User: The target is damage-inducible protein CinA from Pseudomonadota.

Target sequence: MTNENPMQELLQELSKLLIGKNIKLVTVESCTGGLVGKIITDQAGSSGWYESGFITYSNEAKHKLVGVDTQLLESFGAVSEQVASAMAFGACKLFPNCISLSITGIAGPGGGSDEKPVGLVYLSVCYSGHSKTVKCLFDGSRDAVRQSALQKGLDLLNDFLTNLNHV

Starting minibinder: QEPVDIYLNEMEDEDGNIYYSYYVFTEKGVEVIQPGDNLELVEAVEEKEIKSVEEARELAEEYGQELKKV

Predicted starting complex, target first:
């Protein structure tokens, strides 16, 4: 007997929600390095509900690829609610019929500070001019932080789409 | 009239507190209204379909705030 993977259940539910609403997904990754796009594209038939993924690993890439205003990056840093929401909104501007998920954070082992410790990750989901952004502090290794961010991103997408009143 | 893109962001911090920010993108940069957790202003933002920079400024002024450049 095989046990279903909880992440696979989230991915299956996500595909049903997106296809049913005729909405595709765009991802904007930083600290996760393409992990979210990889997991999504592992799914057979994902081209029916996944539009594209950006890996905006540098601040310049956040600006050039998804239009994050450089003043936001200068004022708040890349790992911030302001930049996370701007990354998600920028993807929605490029693909107006898409829901977006952005992820920016500090996976470690270095790069943290007292104000922004290792494990700090902001995630944002955006659709049709409205976004929801969450601040998380994940434990563990670099890989554990990235895996936790992936899981949280899928949870946010499912929650957002389940509560979406689409007209 | 100035071209504008506007979005509402709902922020949840690690303690579960929810705050709102209303971002206005203009040709001159990004400006913001930060209702924070002021429930009256939050409800007003959600009810109003802001379509222009002028409407954003009017809403901010109504609640004693201003549209601020980021």
């Amino acid at each position: 007997m095989t046990n279903e993977n909880p992440m696979q259940e989230l991915l299956q539910e996500l595909s049903k929600l997106l296809i049913g609403k005729n909405i595709k997904l765009v991802t904007v990754e930083s600290c996760t390095g393409g992990l979210v796009g990889k997991i999504i594209t592992d799914q057979a038939g994902s081209s029916g509900w996944y539009e594209s993924g950006f890996i905006t690993y540098s601040n310049e890439a956040k600006h050039k690829l998804v239009g994050v205003d450089t003043q936001l990056l200068e004022s708040f840093g890349a790992v911030s609610e302001q930049v996370a929401s701007a990354m998600a909104f920028g993807a929605c501007k490029l693909f107006p019929n898409c829901i977006s998920l952005s992820i920016t954070g500090i996976a470690g082992p270095g790069g943290g500070s007292d104000e922004k410790p290792v494990g700090l990750v902001y995630l944002s989901v955006c659709y049709s001019g409205h976004s929801k952004t969450v601040k998380c502090l994940f434990d563990g290794s670099r890989d554990a932080v990235r895996q936790s961010a992936l899981q949280k991103g899928l949870d946010l997408l499912n929650d957002f789409l389940t509560n979406l009143n689409h007209v | 009239q100035e071209p504008v893109d506007i979005y509402l962001n709902e922020m949840e911090d690690e303690d579960g507190n929810i705050y709102y920010s209303y971002y206005v993108f203009t040709e001159k940069g990004v400006e913001v209204i930060q209702p924070g957790d002021n429930l009256e202003l939050v409800e007003a933002v959600e009810e109003k379909e802001i379509k222009s920079v002028e409407e954003a400024r009017e809403l901010a002024e109504e609640y004693g705030q201003e549209l601020k450049k980021v």

Expert: All structures here are modeled, so every effect on binding is a prediction rather than a measurement.

User: The first step is p.Leu8Thr + p.Asn9Thr. The binder's Leu8 pairs its backbone with target Gly129 and Ser131, while Asn9 hydrogen-bonds to target Ser131 and Thr133 and touches Ser85. What would you expect?

Expert: Expect much weaker binding than the starting design, our reference. No reliable binding arrangement emerges. Threonine may be too short to replace asparagine's hydrogen bonds, though either substitution could be responsible.

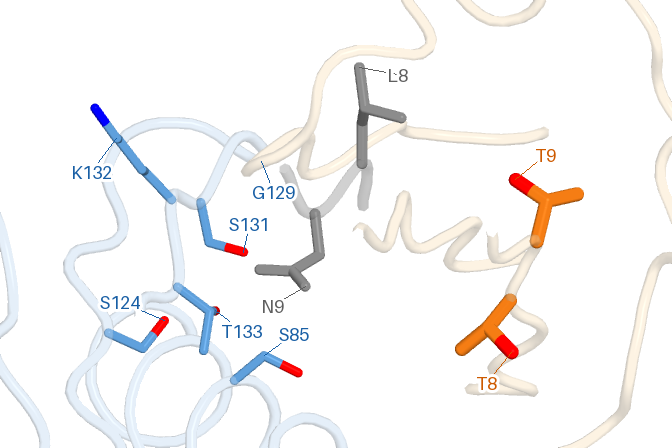
Substitutions p.Leu8Thr + p.Asn9Thr, overlaid on the earlier pose near target Ser131 and Thr133, with old side chains gray, new ones orange and target residues blue. These views use one predicted model apiece and draw its polar contacts as dashes; a bond that most other predictions lack is treated as absent in the text.

User: Binder Asp5 forms a salt bridge with target Lys93 and touches Phe89; Tyr23 grazes target Glu81, Gln82 and Ser85. Which way does p.Asp5Trp + p.Tyr23Phe shift affinity?

Expert: Downward, in the prediction. The binder's placement becomes uncertain, perhaps because tryptophan cannot supply the charge that pairs with Lys93.

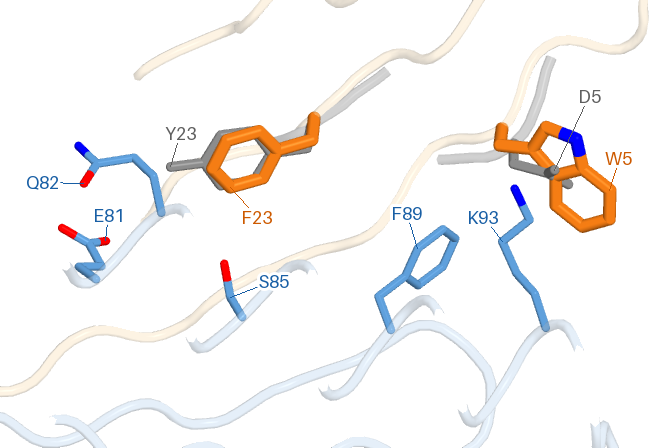
Substitutions p.Asp5Trp + p.Tyr23Phe with target Ser85, Phe89 and Lys93.

User: What does p.Asn9Tyr + p.Val70Leu do to the complex? Binder Asn9 bonds to target Ser131 and Thr133, and Val70 rests against target Leu72 and Phe76.

Expert: It is predicted to weaken it greatly, leaving no dependable pose. A bulky ring probably fits poorly in asparagine's small polar site, though leucine may contribute.

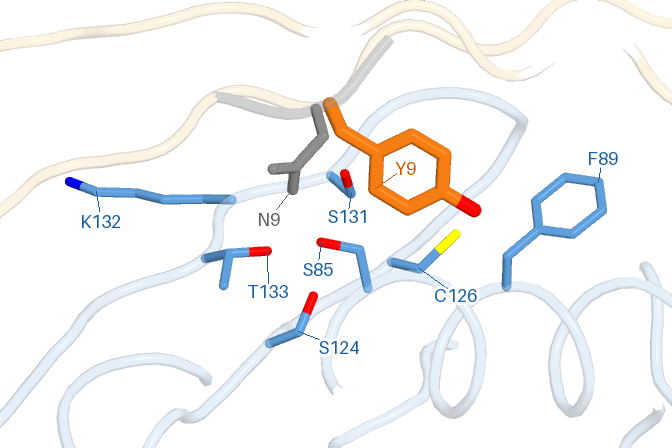
Substitution p.Asn9Tyr with target Ser85, Ser131 and Thr133.

User: Binder Ile6 brushes target Phe89, and loop residue Glu14 forms a salt bridge with target Lys135. With p.Ile6Thr + p.Glu14Val, is the complex more or less stable?

Expert: Much more stable in the model, so this becomes the reference. Thr6 lightly touches target Phe89 and Gly129, Val14 lies against Lys135 and Cys136, and binder Glu46 gains a hydrogen bond to target His130. The binder may settle better overall, but neither substitution can be credited alone.

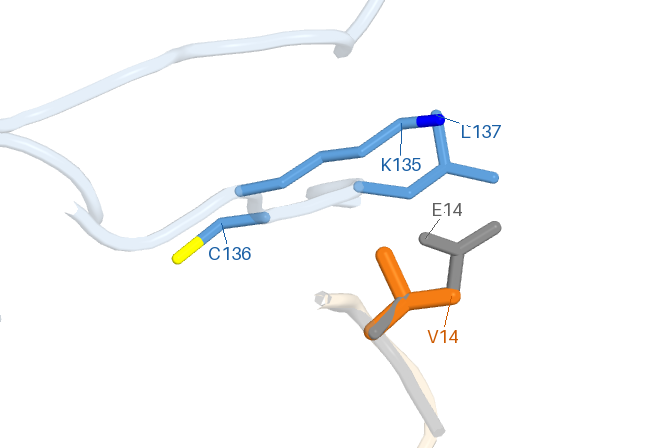
Substitution p.Glu14Val with target Lys135, Cys136 and Leu137.

User: Is p.Glu10Ile + p.Tyr23Asn tolerated? Binder Glu10 pairs its backbone with target Ser131 and Thr133 and forms a salt bridge with Lys132; Tyr23 only skims the target.

Expert: No, predicted affinity falls sharply. Ile10 keeps the backbone bonds and still touches Lys132, while Asn23 makes no lasting contact. The missing salt bridge is a plausible cause.

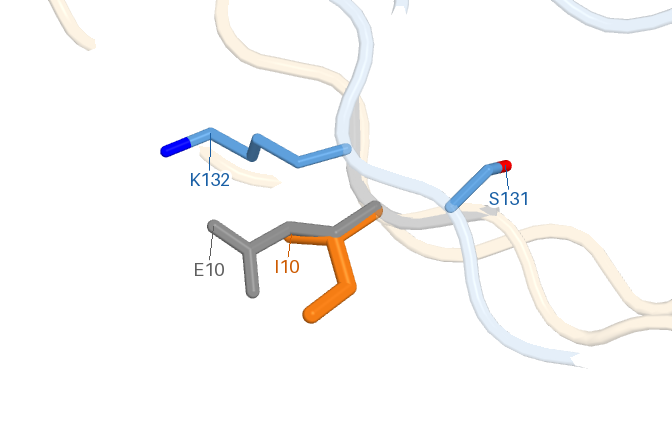
Substitution p.Glu10Ile with target Ser131 and Lys132.

User: Binder Tyr7 lies against target Phe89 and Gly129 and hydrogen-bonds to Ser85 and the Ala86 backbone. Leu8 now also touches target His130. What would you expect from p.Tyr7Thr + p.Leu8His?

Expert: Expect far weaker binding. His8 preserves leucine's contacts, but Thr7 only grazes the target, and binder Glu46 loses its bond to His130. Threonine likely lacks the reach to fill tyrosine's site.

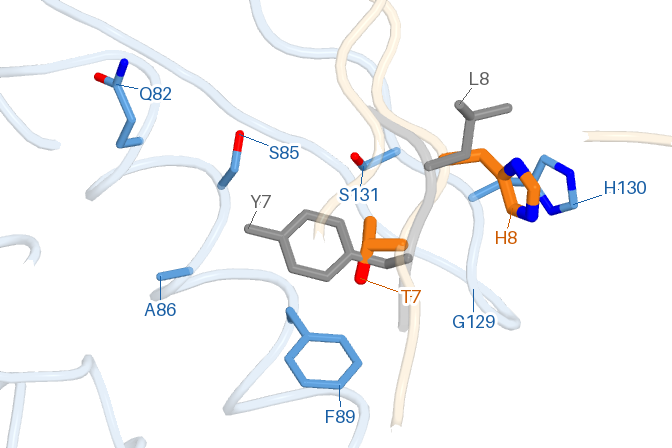
Substitutions p.Tyr7Thr + p.Leu8His with target Ser85, Phe89 and His130.

User: Predict the direction for p.Leu8Phe + p.Glu12Asp. Binder Leu8 sits against target His130; Glu12 forms a salt bridge with target Lys132 and backbone bonds with Thr133 and Lys135.

Expert: Steeply downward, by prediction, with no convincing pose. Aspartate keeps the charge but may be too short for Lys132, or phenylalanine may crowd its surroundings.

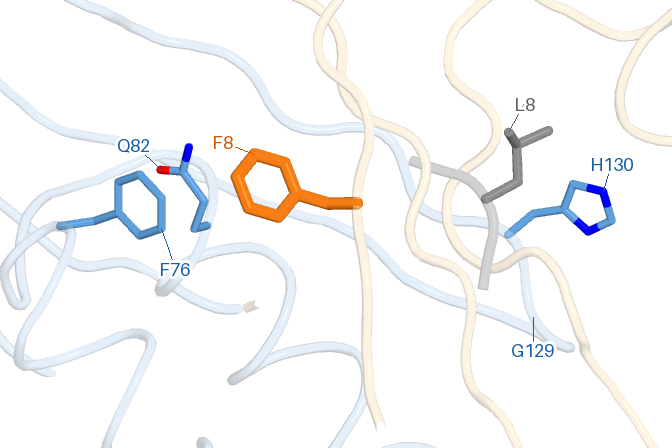
Substitution p.Leu8Phe, overlaid on the earlier pose near target Gly129 and His130.

User: What does p.Glu12Lys + p.Tyr23Trp do? Binder Glu12 pairs with target Lys132, and Tyr23 sits loosely by target Glu81, Gln82 and Ser85.

Expert: It greatly weakens the modeled complex, whose arrangement becomes unclear. Lys12 would probably repel Lys132, although tryptophan's bulk could also matter.

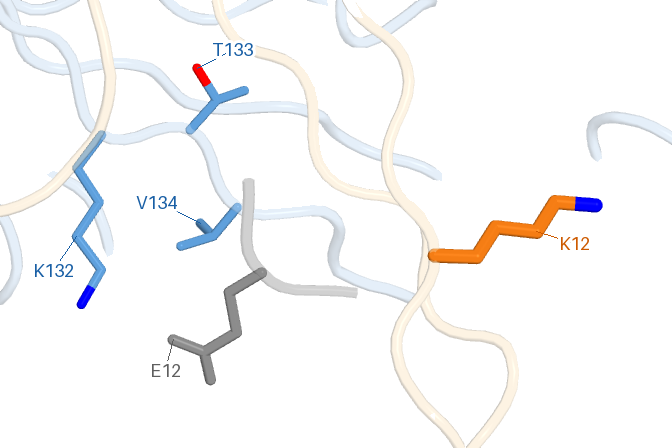
Substitution p.Glu12Lys, overlaid on the earlier pose near target Lys132 and Thr133.

User: Would p.Tyr7Lys + p.Leu8Phe make the complex more or less stable? Binder Tyr7 spans target Ser85, Ala86 and Phe89, and Leu8 adjoins target His130.

Expert: Far less stable, the prediction says. Phe8 retains leucine's contacts, and Lys7 still bonds to Ser85 and touches Phe89. However, the Ala86 bond disappears, as does binder Glu46's bond to His130. A flexible chain seems a poor replacement for tyrosine's ring.

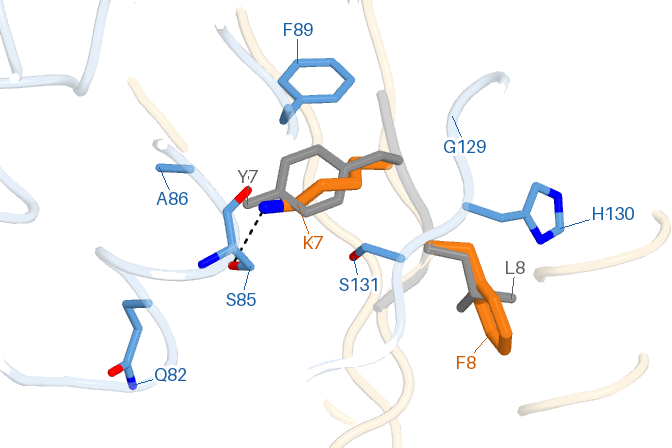
Substitutions p.Tyr7Lys + p.Leu8Phe with target Ser85, Phe89 and His130.

User: Binder Val14 touches target Lys135 and Cys136, and Phe25, on the second strand, leans on target Phe89. Is p.Val14Gln + p.Phe25Asn tolerated?

Expert: Yes, and predicted affinity even improves, making this the reference, with Thr6 retained. Gln14 stays against Lys135, while Asn25 just brushes Phe89. These reduced contacts don't explain the gain.

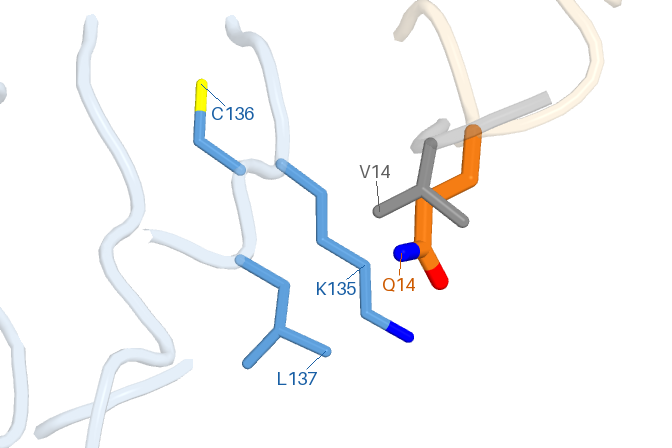
Substitution p.Val14Gln with target Lys135, Cys136 and Leu137.

User: What would you expect from p.Gln14Glu + p.Glu46Ser? Binder Gln14 touches target Lys135, and Glu46, in a helix, now rests against target His130.

Expert: Expect roughly unchanged binding, so the reference stays. Glu14 restores the Lys135 salt bridge, while Ser46 has little contact with His130. The effects may be small or may cancel.

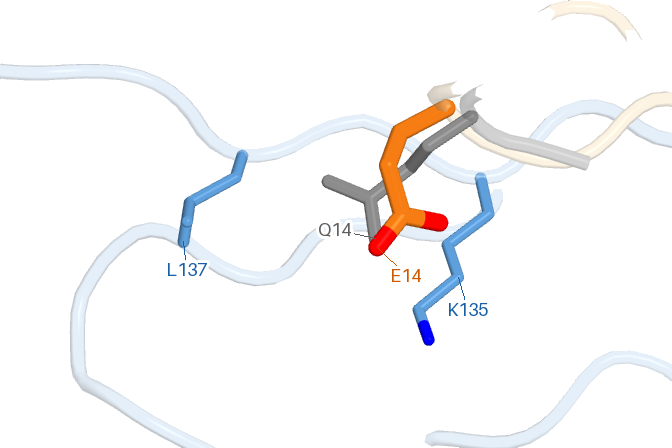
Substitution p.Gln14Glu with target Lys135 and Leu137.

User: Which way does p.Gln14Glu + p.Asn17Lys move affinity? Binder Gln14 adjoins target Lys135; Asn17 has no consistent target contact.

Expert: Neither way; affinity is likely about the same, and the reference stands. The salt bridge forms again and Lys17 makes no persistent contact, suggesting that this bridge adds little.

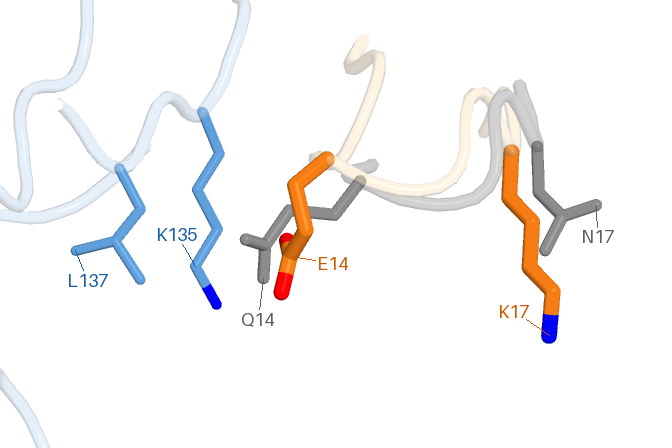
Substitutions p.Gln14Glu + p.Asn17Lys with target Lys135 and Leu137.

User: What does p.Pro3Glu + p.Gln14Glu do? Binder Pro3, in a loop, has no regular target contact, and Gln14 meets target Lys135.

Expert: It weakens predicted binding severely, and no trustworthy pose remains. Since Glu14 is tolerated in the previous two steps, suspicion falls on Glu3. Contacts offer no explanation, but proline's rigidity may help position the first strand.

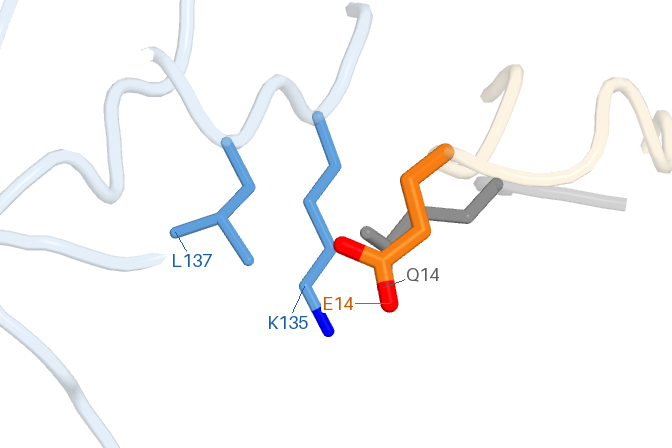
Substitution p.Gln14Glu with target Lys135 and Leu137.

User: Binder Glu10 and Glu12 both form salt bridges with target Lys132. Is the complex more or less stable with p.Glu10Ser + p.Glu12Lys?

Expert: Much less stable in the model, with no well-defined placement. Lys132 loses both acidic partners and gains a positive neighbor, which probably disfavors the strand pairing.

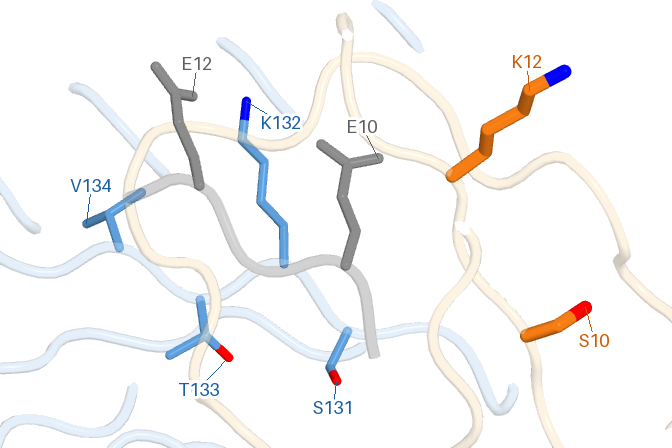
Substitutions p.Glu10Ser + p.Glu12Lys, overlaid on the earlier pose near target Lys132 and Thr133.

User: Is p.Asn9Val + p.Glu10Lys tolerated? Binder Asn9 bonds to target Ser131 and Thr133, and Glu10 pairs with target Lys132.

Expert: No, much of the predicted affinity is lost. The binder shifts: Val9 only grazes target Ser85, Lys10 only grazes Ser131, and binder Tyr7 loses its hydrogen bonds. Removing a polar side chain and reversing a charge likely dislodge the strand.

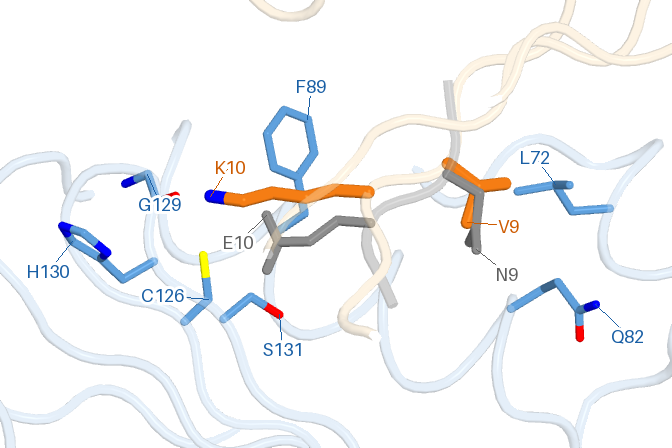
Substitutions p.Asn9Val + p.Glu10Lys, with the old binder overlaid on the new pose near target Phe89, His130 and Ser131.

User: Binder Tyr19 has no sustained target contact, and Val70 nestles against target Gln71, Leu72 and Phe76. What would you expect from p.Tyr19Arg + p.Val70Ile?

Expert: Expect about the same binding, leaving the reference in place. Arg19 gains a salt bridge with target Glu81, and Ile70 keeps valine's contacts. The cost of displacing water may offset the new bridge.

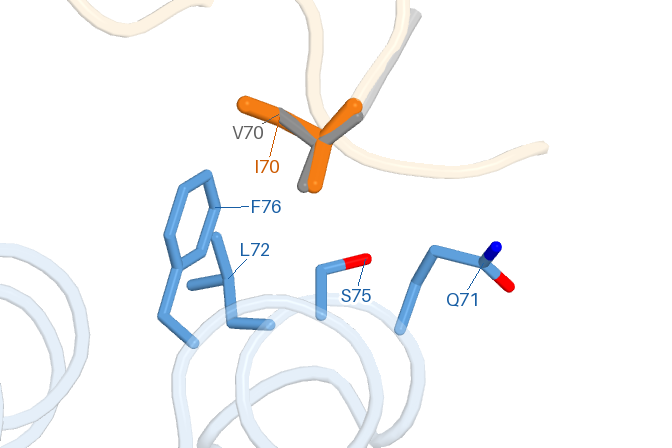
Substitution p.Val70Ile with target Gln71, Leu72 and Phe76.

User: Which design is best overall, and what does this target want?

Expert: The best carries p.Ile6Thr + p.Glu14Gln + p.Phe25Asn and is predicted to bind far better than the start, with a confidently modeled interface.

Final sequence: QEPVDTYLNEMEDQDGNIYYSYYVNTEKGVEVIQPGDNLELVEAVEEKEIKSVEEARELAEEYGQELKKV

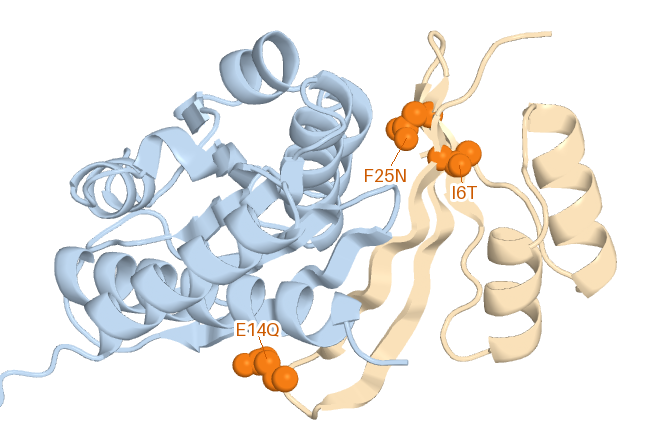
The whole final complex, with the target pale blue, the binder pale orange and side chains differing from the start as orange spheres.

The predictions favor a binder strand whose positions 8, 10 and 12 pair through the backbone with target Gly129, Ser131 and Thr133. Along it, they favor Tyr7 against target Ser85 and Phe89, a small polar Asn9 for Ser131 and Thr133, and acidic side chains: Asp5 for Lys93, and Glu10 and Glu12 for Lys132. Binder Met11, never varied, packs among target Tyr122, Val134 and Lys135, while valine or isoleucine at binder position 70 suits target Leu72 and Phe76.

Binder position 14 accepts neutral or acidic residues, and extra salt bridges to target Lys135 or Glu81 bring no clear predicted gain. Because substitutions come in pairs, individual effects remain inferences, but the predictions argue against positive charge facing target Lys132, against replacing binder Tyr7, Leu8 or Asn9, and tentatively against losing Pro3.